The surface our binder covers on this target is mostly helical, and it is mixed. Oily side chains and small alanines lie among charged residues of both signs. What should a binder bring to such a place? The target is the bacterial large ribosomal subunit protein uL22, and the binder is a nanobody, a single antibody domain that reaches out with three loops, CDR1, CDR2 and CDR3. Every interface here is built by a model and every verdict on binding is scored from such models, so nothing is measured, and whether any design really binds is unknown.

Target sequence: METVSKAIIKYVRISPRKARLVADMVRGMEVFTAVQILRNTNKKGARIVEKAILSAAANARNKESNLDVDNLIISKIFVDVGPTKVWKRFRAGTMGRVFRFRRHHAHLSVFLSKT

Starting binder sequence: QVQLVESGGGLVQAGGSLRLSCAASGRVPILIAMGWFRQAQGKEREFVATIDILEGITYYTNSVKGRFTISRDDATNTVYLQMNSLKPEDTAIYYCAAIGPAPGPDPRDPNDFDYWGQGTQVTVSS

Predicted complex (target, then binder):
């Protein structure tokens, strides 16, 4: 398979486990089939994965303007854990508490290939 | 090839209502938005309304806000334009149009629409 395009959606506010469940549903599918399944899936992850697939399809069409992107294959799709970043500091000038808040982010990567 | 087929046009008196329908048939590709443009005699095609398929966000030209409502049936790839309080200025050929996957399309720009219907005449008499 020849890779045509990719898309990476960083800092998605979804747990990586939930994102991977949806990504697993569509791995190896034609773009058309995957989008139809995701549009009929009532999960936050489905909207996110669909958006990433459509972004990769748009990138493919940008490279090859007459390409039929519906027939491309989702050759790779995976989810990485994004960095946990935000610290909250407590009130200035007092012996206060430091509260640590971890915000889980996923990075979703989608690769489209010709058959 | 996808075919966009408009229906619901016709003759109506000012203040009346019409509901346009646009069905996508044939080999329907992935669409990310569908909408309506119109062309009055002697004028350029102008934006009327568009709906984004993923999030359902709607866009309207200023002259139709509050009078026209765009909606979509997800199950049938059909988009509707409910046109209320019609004015003679709304007389035009109304075209259904759709956008396929593309980087950053403008839902108001006819040049960003990949697929077009044949149009349906709407005539509003005074």
């Amino acid at each position: 398979m020849e890779t045509v395009s990719k898309a990476i959606i960083k800092y998605v506010r979804i747990s990586p486990r939930k994102a991977r469940l949806v990504a697993d549903m569509v791995r190896g599918m034609e773009v058309f089939t995957a989008v139809q399944i995701l549009r009929n899936t009532n999960k936050k992850g489905a909207r996110i994965v669909e958006k990433a697939i459509l972004s990769a399809a748009a990138n493919a069409r940008n490279k090859e303007s007459n390409l039929d992107v519906d027939n491309l294959i989702i050759s790779k799709i995976f989810v990485d854990v994004g960095p946990t970043k935000v610290w909250k500091r407590f009130r200035a000038g007092t012996m206060g508490r430091v509260f640590r808040f971890r915000r889980h982010h996923a990075h979703l990567s989608v690769f489209l290939s010709k058959t | 090839q996808v075919q966009l087929v408009e229906s619901g046009g016709g003759l109506v008196q000012a203040g009346g209502s019409l509901r346009l329908s646009c069905a996508a048939s044939g080999r329907v590709p992935i669409l990310i938005a569908m909408g309506w443009f119109r062309q009055a005699q002697g004028k350029e095609r102008e934006f009327v309304a568009t709906i984004d398929i993923l999030e359902g966000i709607t866009y309207y030209t200023n002259s139709v806000k509050g009078r026209f409502t765009i909606s979509r049936d997800d199950a049938t790839n059909t988009v509707y334009l409910q046109m209320n309080s019609l004015k003679p200025e709304d007389t035009a050929i109304y075209y259904c149009a759709a956008i396929g996957p593309a980087p950053g399309p403008d839902p108001r720009d006819p040049n960003d629409f990949d697929y077009w219907g044949q149009g349906t005449q709407v005539t509003v008499s005074s």

Residues are counted straight along each chain, not by an antibody numbering scheme. In the starting model, CDR1 lays Ile30 against the target's Val31, Phe32, Val35 and Asp70, and the backbone of Ile30 also hydrogen-bonds to Asp70. The backbone of Leu31 bonds to the target's Arg39, and Ile32 rests on the target's Leu54. From CDR2, the binder's own Leu54 lies against Glu50 and Lys51. CDR3 brings Pro101 to Ala57 and Val69, with a backbone hydrogen bond to Arg61. It also sets Pro103 against Ala58 and Asn62, and pairs Asp114 with Arg61 in a salt bridge.

Each step below tries one or more replacements on the current lead. Try to answer before reading on.

## Step 1: aspartate 114 to asparagine

Asp114, in CDR3, holds the target's Arg61 through a salt bridge. What happens if we keep nearly the same size but remove the charge, with aspartate 114 to asparagine?

Prediction: the variant binds more weakly, and the lead stays as it is. The model no longer places Asn114 reliably, so we cannot list its new contacts. The likely reason is charge: asparagine is neutral and cannot form a salt bridge with an arginine.

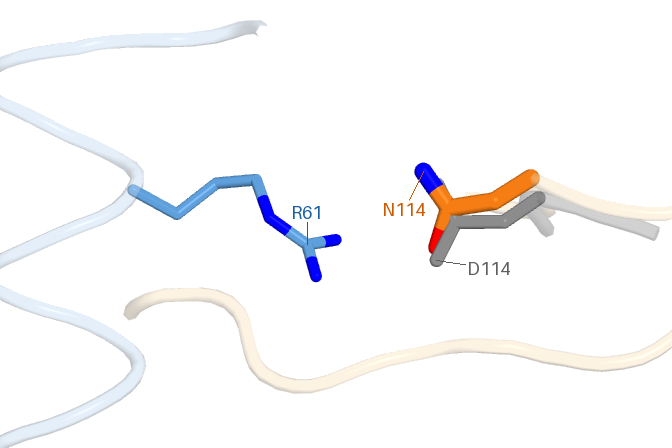
Aspartate 114 to asparagine beside the target's Arg61, with the old side chain gray, the new one orange and the target blue. The close-ups each come from a single predicted structure, whose polar contacts are dashed; the text goes by what most predictions agree on, which may be fewer bonds.

## Step 2: valine 28, isoleucine 30 and glutamate 55

Three replacements arrive together: valine 28 to isoleucine, isoleucine 30 to leucine and glutamate 55 to serine. Val28 makes only light contact with the target's Phe32, and Glu55 only light contact with Lys51. Ile30 is the busy one, set among Val31, Phe32, Val35 and Asp70. Can the interface absorb all three?

Prediction: the effect is strongly negative, and none of the three is kept. No trustworthy new contacts emerge at any of these positions. Perhaps the oily pocket around residue 30 is sensitive to side-chain shape, but the trio was tested only as a set, so no single replacement can be blamed.

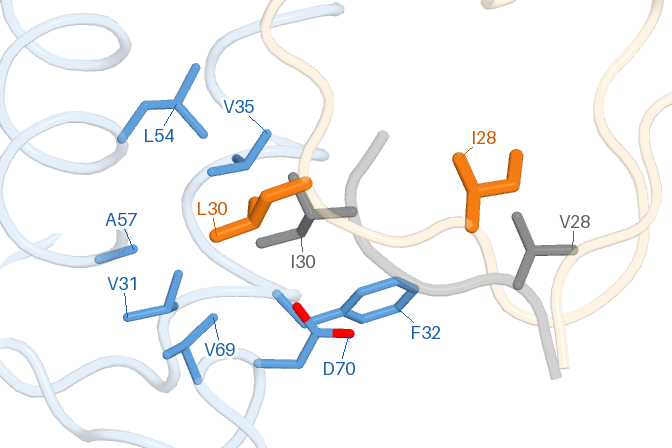
Isoleucine 30 to leucine and valine 28 to isoleucine, near the target's Val31, Phe32, Val35, Leu54, Ala57, Val69 and Asp70.

## Step 3: leucine 31, isoleucine 53 and proline 103

Now consider leucine 31 to phenylalanine, isoleucine 53 to tryptophan and proline 103 to isoleucine, all at once. Leu31 bonds to the target's Arg39 through its backbone, Ile53 only grazes that same arginine, and Pro103 sits on Ala58 and Asn62. Do larger side chains help here?

Prediction: this version binds more tightly, and all three replacements enter the current lead. Phe31 keeps the backbone bond to Arg39, Trp53 now lies against Arg39, and Ile103 holds the same two neighbors as the proline did. A broad aromatic ring suits a positively charged arginine, which may be part of the gain, though the three cannot be separated.

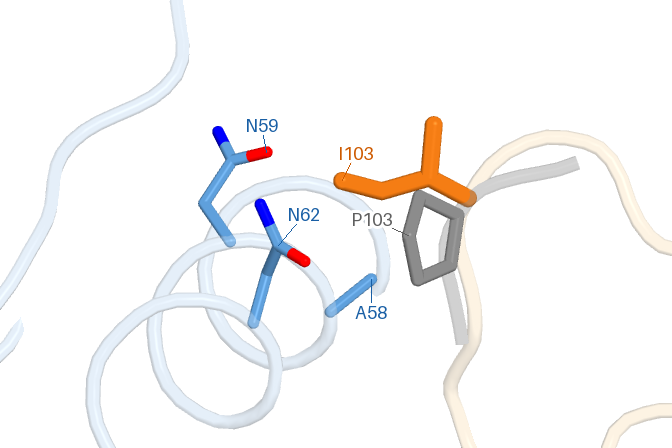
Proline 103 to isoleucine, near the target's Ala58, Asn59 and Asn62.

## Step 4: alanine 102 to leucine

Ala102 is in CDR3 and has only slight contact with the target's Ala58. Does alanine 102 to leucine, a longer oily side chain, make better use of the spot?

Prediction: yes, tighter binding is expected, and Leu102 joins the lead. It reaches both Ala58 and Arg61, though still lightly. The extra oily surface is a plausible reason, but contacts this faint explain only part of the result.

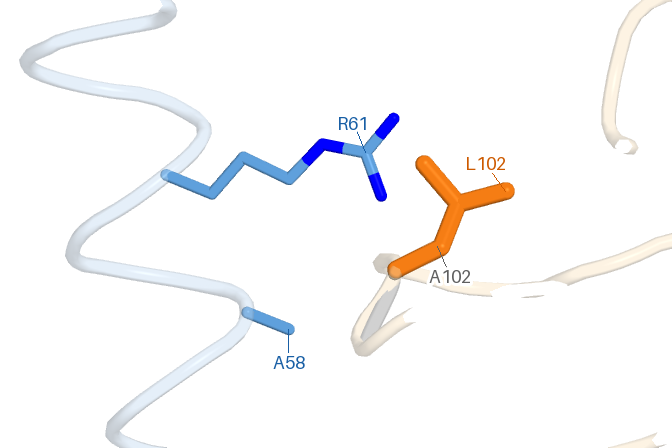
Alanine 102 to leucine, near the target's Ala58 and Arg61.

## Step 5: aspartate 109 to asparagine

Asp109 lies in CDR3 but has no lasting contact with the target. Can aspartate 109 to asparagine, which removes a negative charge, matter at all?

Prediction: the effect is positive, and Asn109 is carried forward. Yet the new residue has no lasting contact with the target either, so the contacts do not explain the gain.

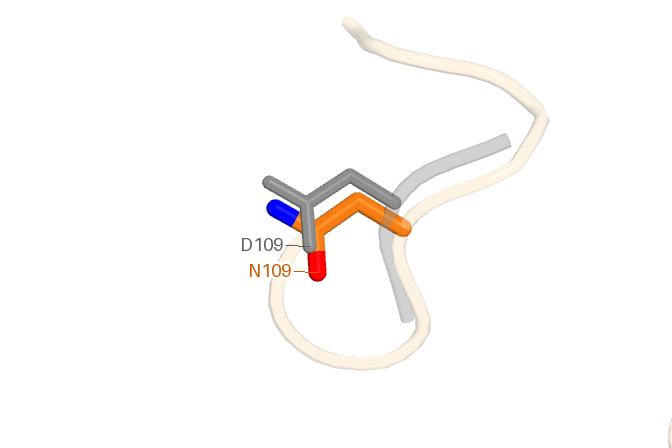
Aspartate 109 to asparagine, with no target residue close enough to be drawn.

## Step 6: proline 101 to valine

Pro101 touches the target's Ala57 and Val69, and its backbone bonds to Arg61. Valine is also oily and of similar size. Is proline 101 to valine a fair exchange?

Prediction: the variant binds much more weakly, and Pro101 stays. The puzzle is that Val101 keeps all those contacts and even adds Ala58, while elsewhere Ile32 loses its hold on the target's Leu54. Proline's rigid ring may hold the loop in a shape that valine does not, but this is only an inference.

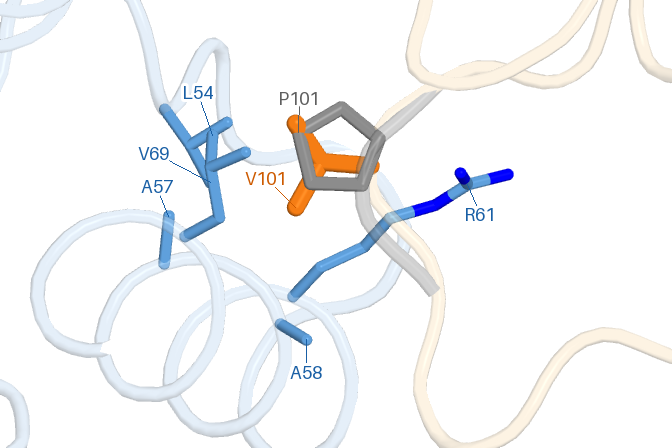
Proline 101 to valine, near the target's Leu54, Ala57, Ala58, Arg61 and Val69.

## Step 7: glycine 100 to arginine

Gly100 has no side chain and merely brushes the target's Arg61. Two aspartates, Asp68 and Asp70, are also nearby. What might glycine 100 to arginine do?

Prediction: tighter binding, so Arg100 becomes part of the lead. It forms salt bridges with Asp68 and Asp70. Opposite charges attract, and that is the simplest reading of the gain.

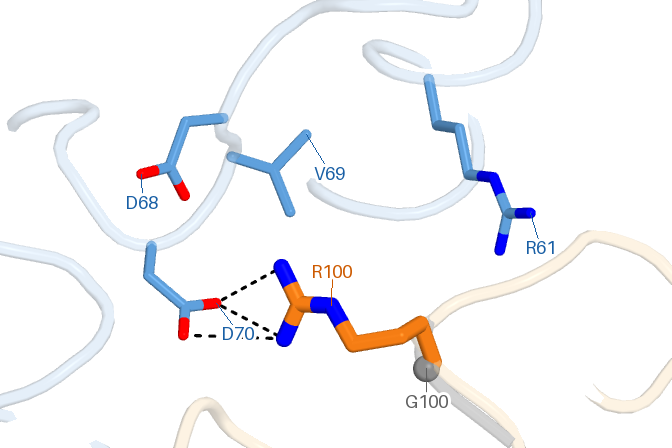
Glycine 100 to arginine, near the target's Arg61, Asp68, Val69 and Asp70.

## Step 8: proline 101 to aspartate

In the current lead, Pro101 rests on Ala57 and Ala58 and keeps its backbone bond to Arg61. With an arginine so near, could proline 101 to aspartate profit from a negative charge?

Prediction: the effect is strongly negative, and the lead is unchanged. The model gives no dependable placement for Asp101. A charged side chain is a poor match for two alanines, which probably counts against it.

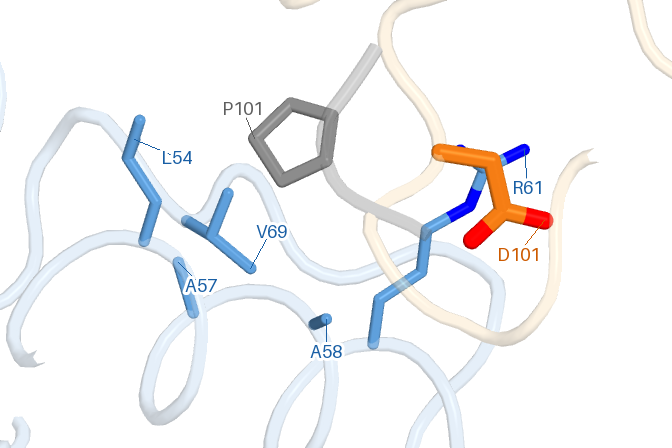
Proline 101 to aspartate, laid onto the earlier design's pose, near the target's Leu54, Ala57, Ala58, Arg61 and Val69.

## Step 9: aspartate 114 to tyrosine

Asp114 still makes its salt bridge with Arg61. A tyrosine is larger and can lie against an arginine. Does aspartate 114 to tyrosine make up for the lost charge?

Prediction: no, much weaker binding is expected, and Asp114 remains. The position of Tyr114 is not modelled with confidence. Like asparagine before it, tyrosine lacks the negative charge, and here there is added bulk as well.

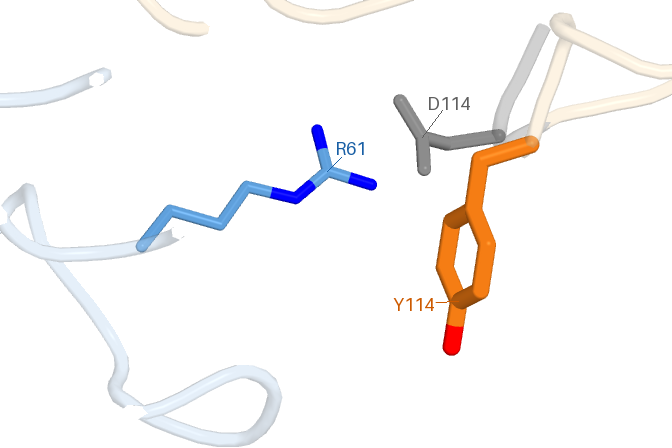
Aspartate 114 to tyrosine, laid onto the earlier design's pose, near the target's Arg61.

## Step 10: isoleucine 30, leucine 54 and arginine 100

Three replacements come together again: isoleucine 30 to tyrosine, leucine 54 to tryptophan and arginine 100 to glutamate. Ile30 fills its oily pocket, the binder's Leu54 covers Glu50 and Lys51, and Arg100 pairs with Asp68 and Asp70. What do you expect of the set?

Prediction: it binds far more weakly, and the lead keeps all three original residues. No reliable contacts can be read for the newcomers. Glutamate would face two aspartates of like charge, a likely handicap, but the set does not show how the loss is shared.

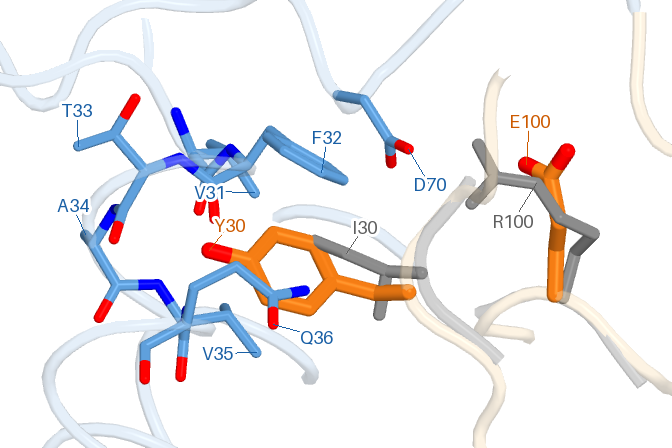
Isoleucine 30 to tyrosine and arginine 100 to glutamate, laid onto the earlier design's pose, near the target's Val31, Phe32, Thr33, Ala34, Val35, Gln36 and Asp70.

## Step 11: isoleucine 30, arginine 100 and proline 101

What if we trim instead, with isoleucine 30 to alanine, arginine 100 to serine and proline 101 to alanine? The old residues supply the oily contact in CDR1, the salt bridges to Asp68 and Asp70, and the contact with Ala57 and Ala58.

Prediction: a large loss of binding, and the lead stands. The new residues have no clear placement. Smaller side chains offer less surface, and serine carries no charge, but the three losses cannot be told apart.

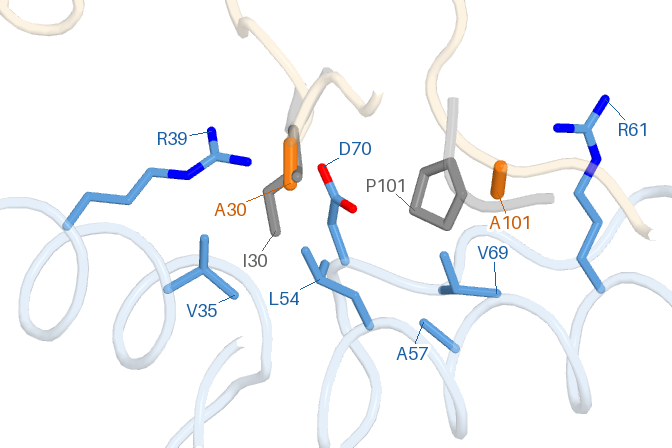
Isoleucine 30 to alanine and proline 101 to alanine, laid onto the earlier design's pose, near the target's Val35, Arg39, Leu54, Ala57, Arg61, Val69 and Asp70.

## Step 12: isoleucine 30 to tyrosine

This replacement has appeared before, in company. Ile30 still lies among Val31, Phe32, Val35 and Asp70. Is isoleucine 30 to tyrosine harmful by itself?

Prediction: alone, it is still expected to bind much more weakly, so Ile30 stays. Tyr30 has no settled contacts in the model. Its larger, more polar side chain probably suits the oily pocket poorly.

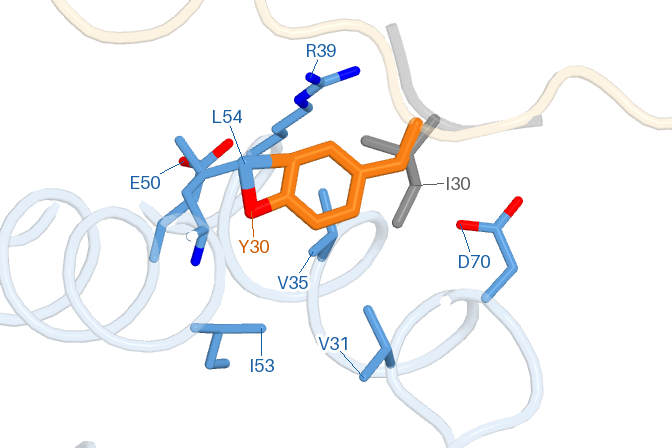
Isoleucine 30 to tyrosine, near the target's Val31, Val35, Arg39, Glu50, Ile53, Leu54 and Asp70.

## Step 13: proline 101 to phenylalanine

Pro101 still sits on Ala57 and Ala58. Would proline 101 to phenylalanine, oily but much larger, cover them better?

Prediction: the effect is strongly negative, and the proline is retained. Phe101 cannot be placed with confidence. It is bulkier than proline and lacks the ring that stiffens the backbone, and either could matter.

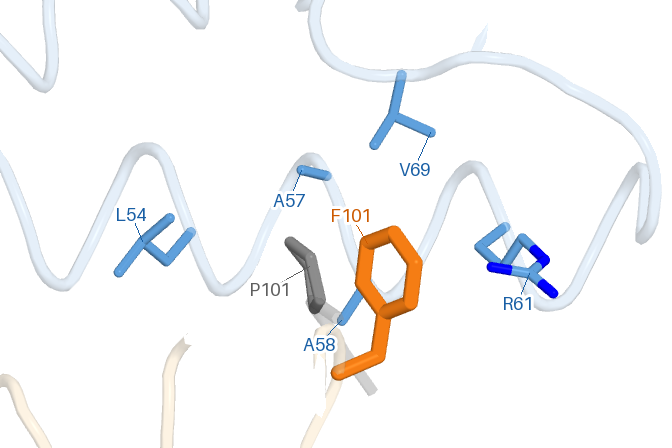
Proline 101 to phenylalanine, near the target's Leu54, Ala57, Ala58, Arg61 and Val69.

## Step 14: arginine 100 to valine

Arg100 bridges to Asp68 and Asp70. How much rests on its charge, if arginine 100 to valine is the only replacement?

Prediction: weaker binding, and Arg100 is kept. Val100 turns up against the target's Arg61 instead, and the salt bridges are gone. An uncharged side chain cannot answer two aspartates, which fits the loss.

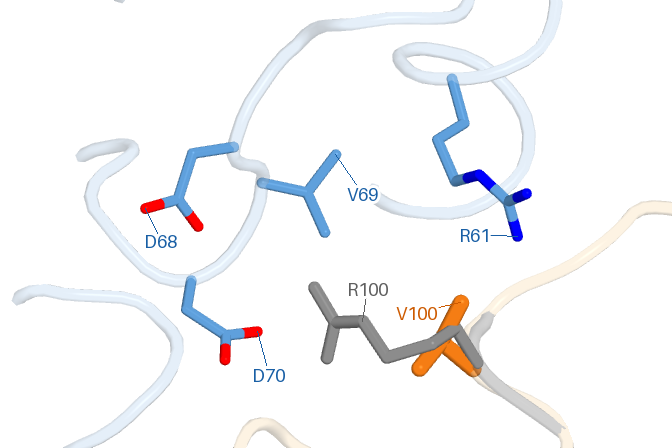
Arginine 100 to valine, near the target's Arg61, Asp68, Val69 and Asp70.

## Step 15: leucine 102 to tryptophan

Leu102 lightly meets Ala58 and Arg61. If leucine does better than alanine, does leucine 102 to tryptophan do better still?

Prediction: no, it binds more weakly, and Leu102 holds its place. Trp102 does lie more firmly against Arg61, but the light contact with Ala58 is gone. The larger side chain may simply be too bulky here.

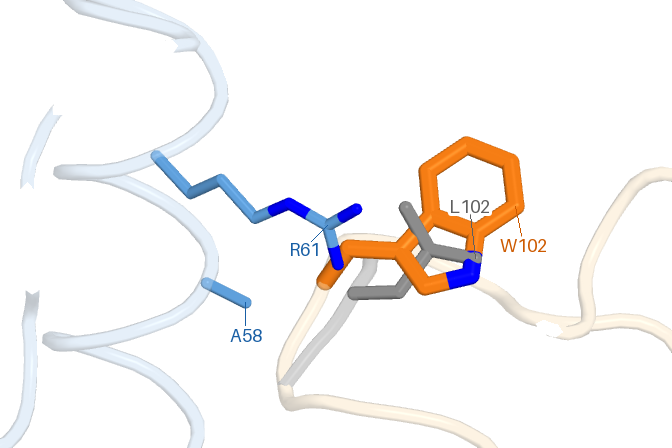
Leucine 102 to tryptophan, near the target's Ala58 and Arg61.

## What this surface asks for

The lead after the last step is the best design overall, and it is predicted to bind far more tightly than the start. It carries Phe31, Trp53, Arg100, Leu102, Ile103 and Asn109.

Final binder sequence: QVQLVESGGGLVQAGGSLRLSCAASGRVPIFIAMGWFRQAQGKEREFVATIDWLEGITYYTNSVKGRFTISRDDATNTVYLQMNSLKPEDTAIYYCAAIRPLIGPDPRNPNDFDYWGQGTQVTVSS

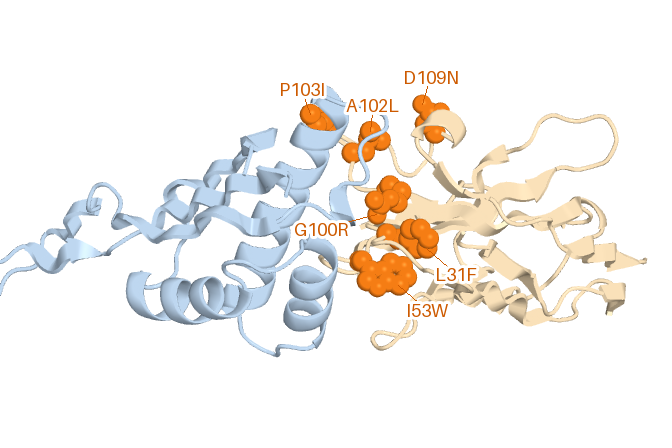
The whole final complex, with the target pale blue, the binder pale orange and the side chains that differ from the start shown as orange spheres.

So what do the predictions favor? In CDR1, they favor isoleucine at 30, against the oily patch of Val31, Phe32 and Val35. Tyrosine fails there on its own, while leucine and alanine fail only in company, so the case against those two is less certain.

In CDR3, charges should match their partners. The predictions favor a negative Asp114 facing Arg61, since both neutral replacements weaken binding, and a positive Arg100 facing Asp68 and Asp70. Avoid an uncharged residue at 100, and be wary of a negative one, which was tried only within a set.

Keep proline at 101, beside the small alanines. Valine, aspartate and phenylalanine each cost a great deal there, even though valine preserves the local contacts. At 102, a mid-sized oily leucine is favored over both alanine and tryptophan.

Phe31, Trp53 and Ile103 are favored as a group, with their separate shares unknown. Asn109 also helps in the predictions, for reasons the contacts do not reveal.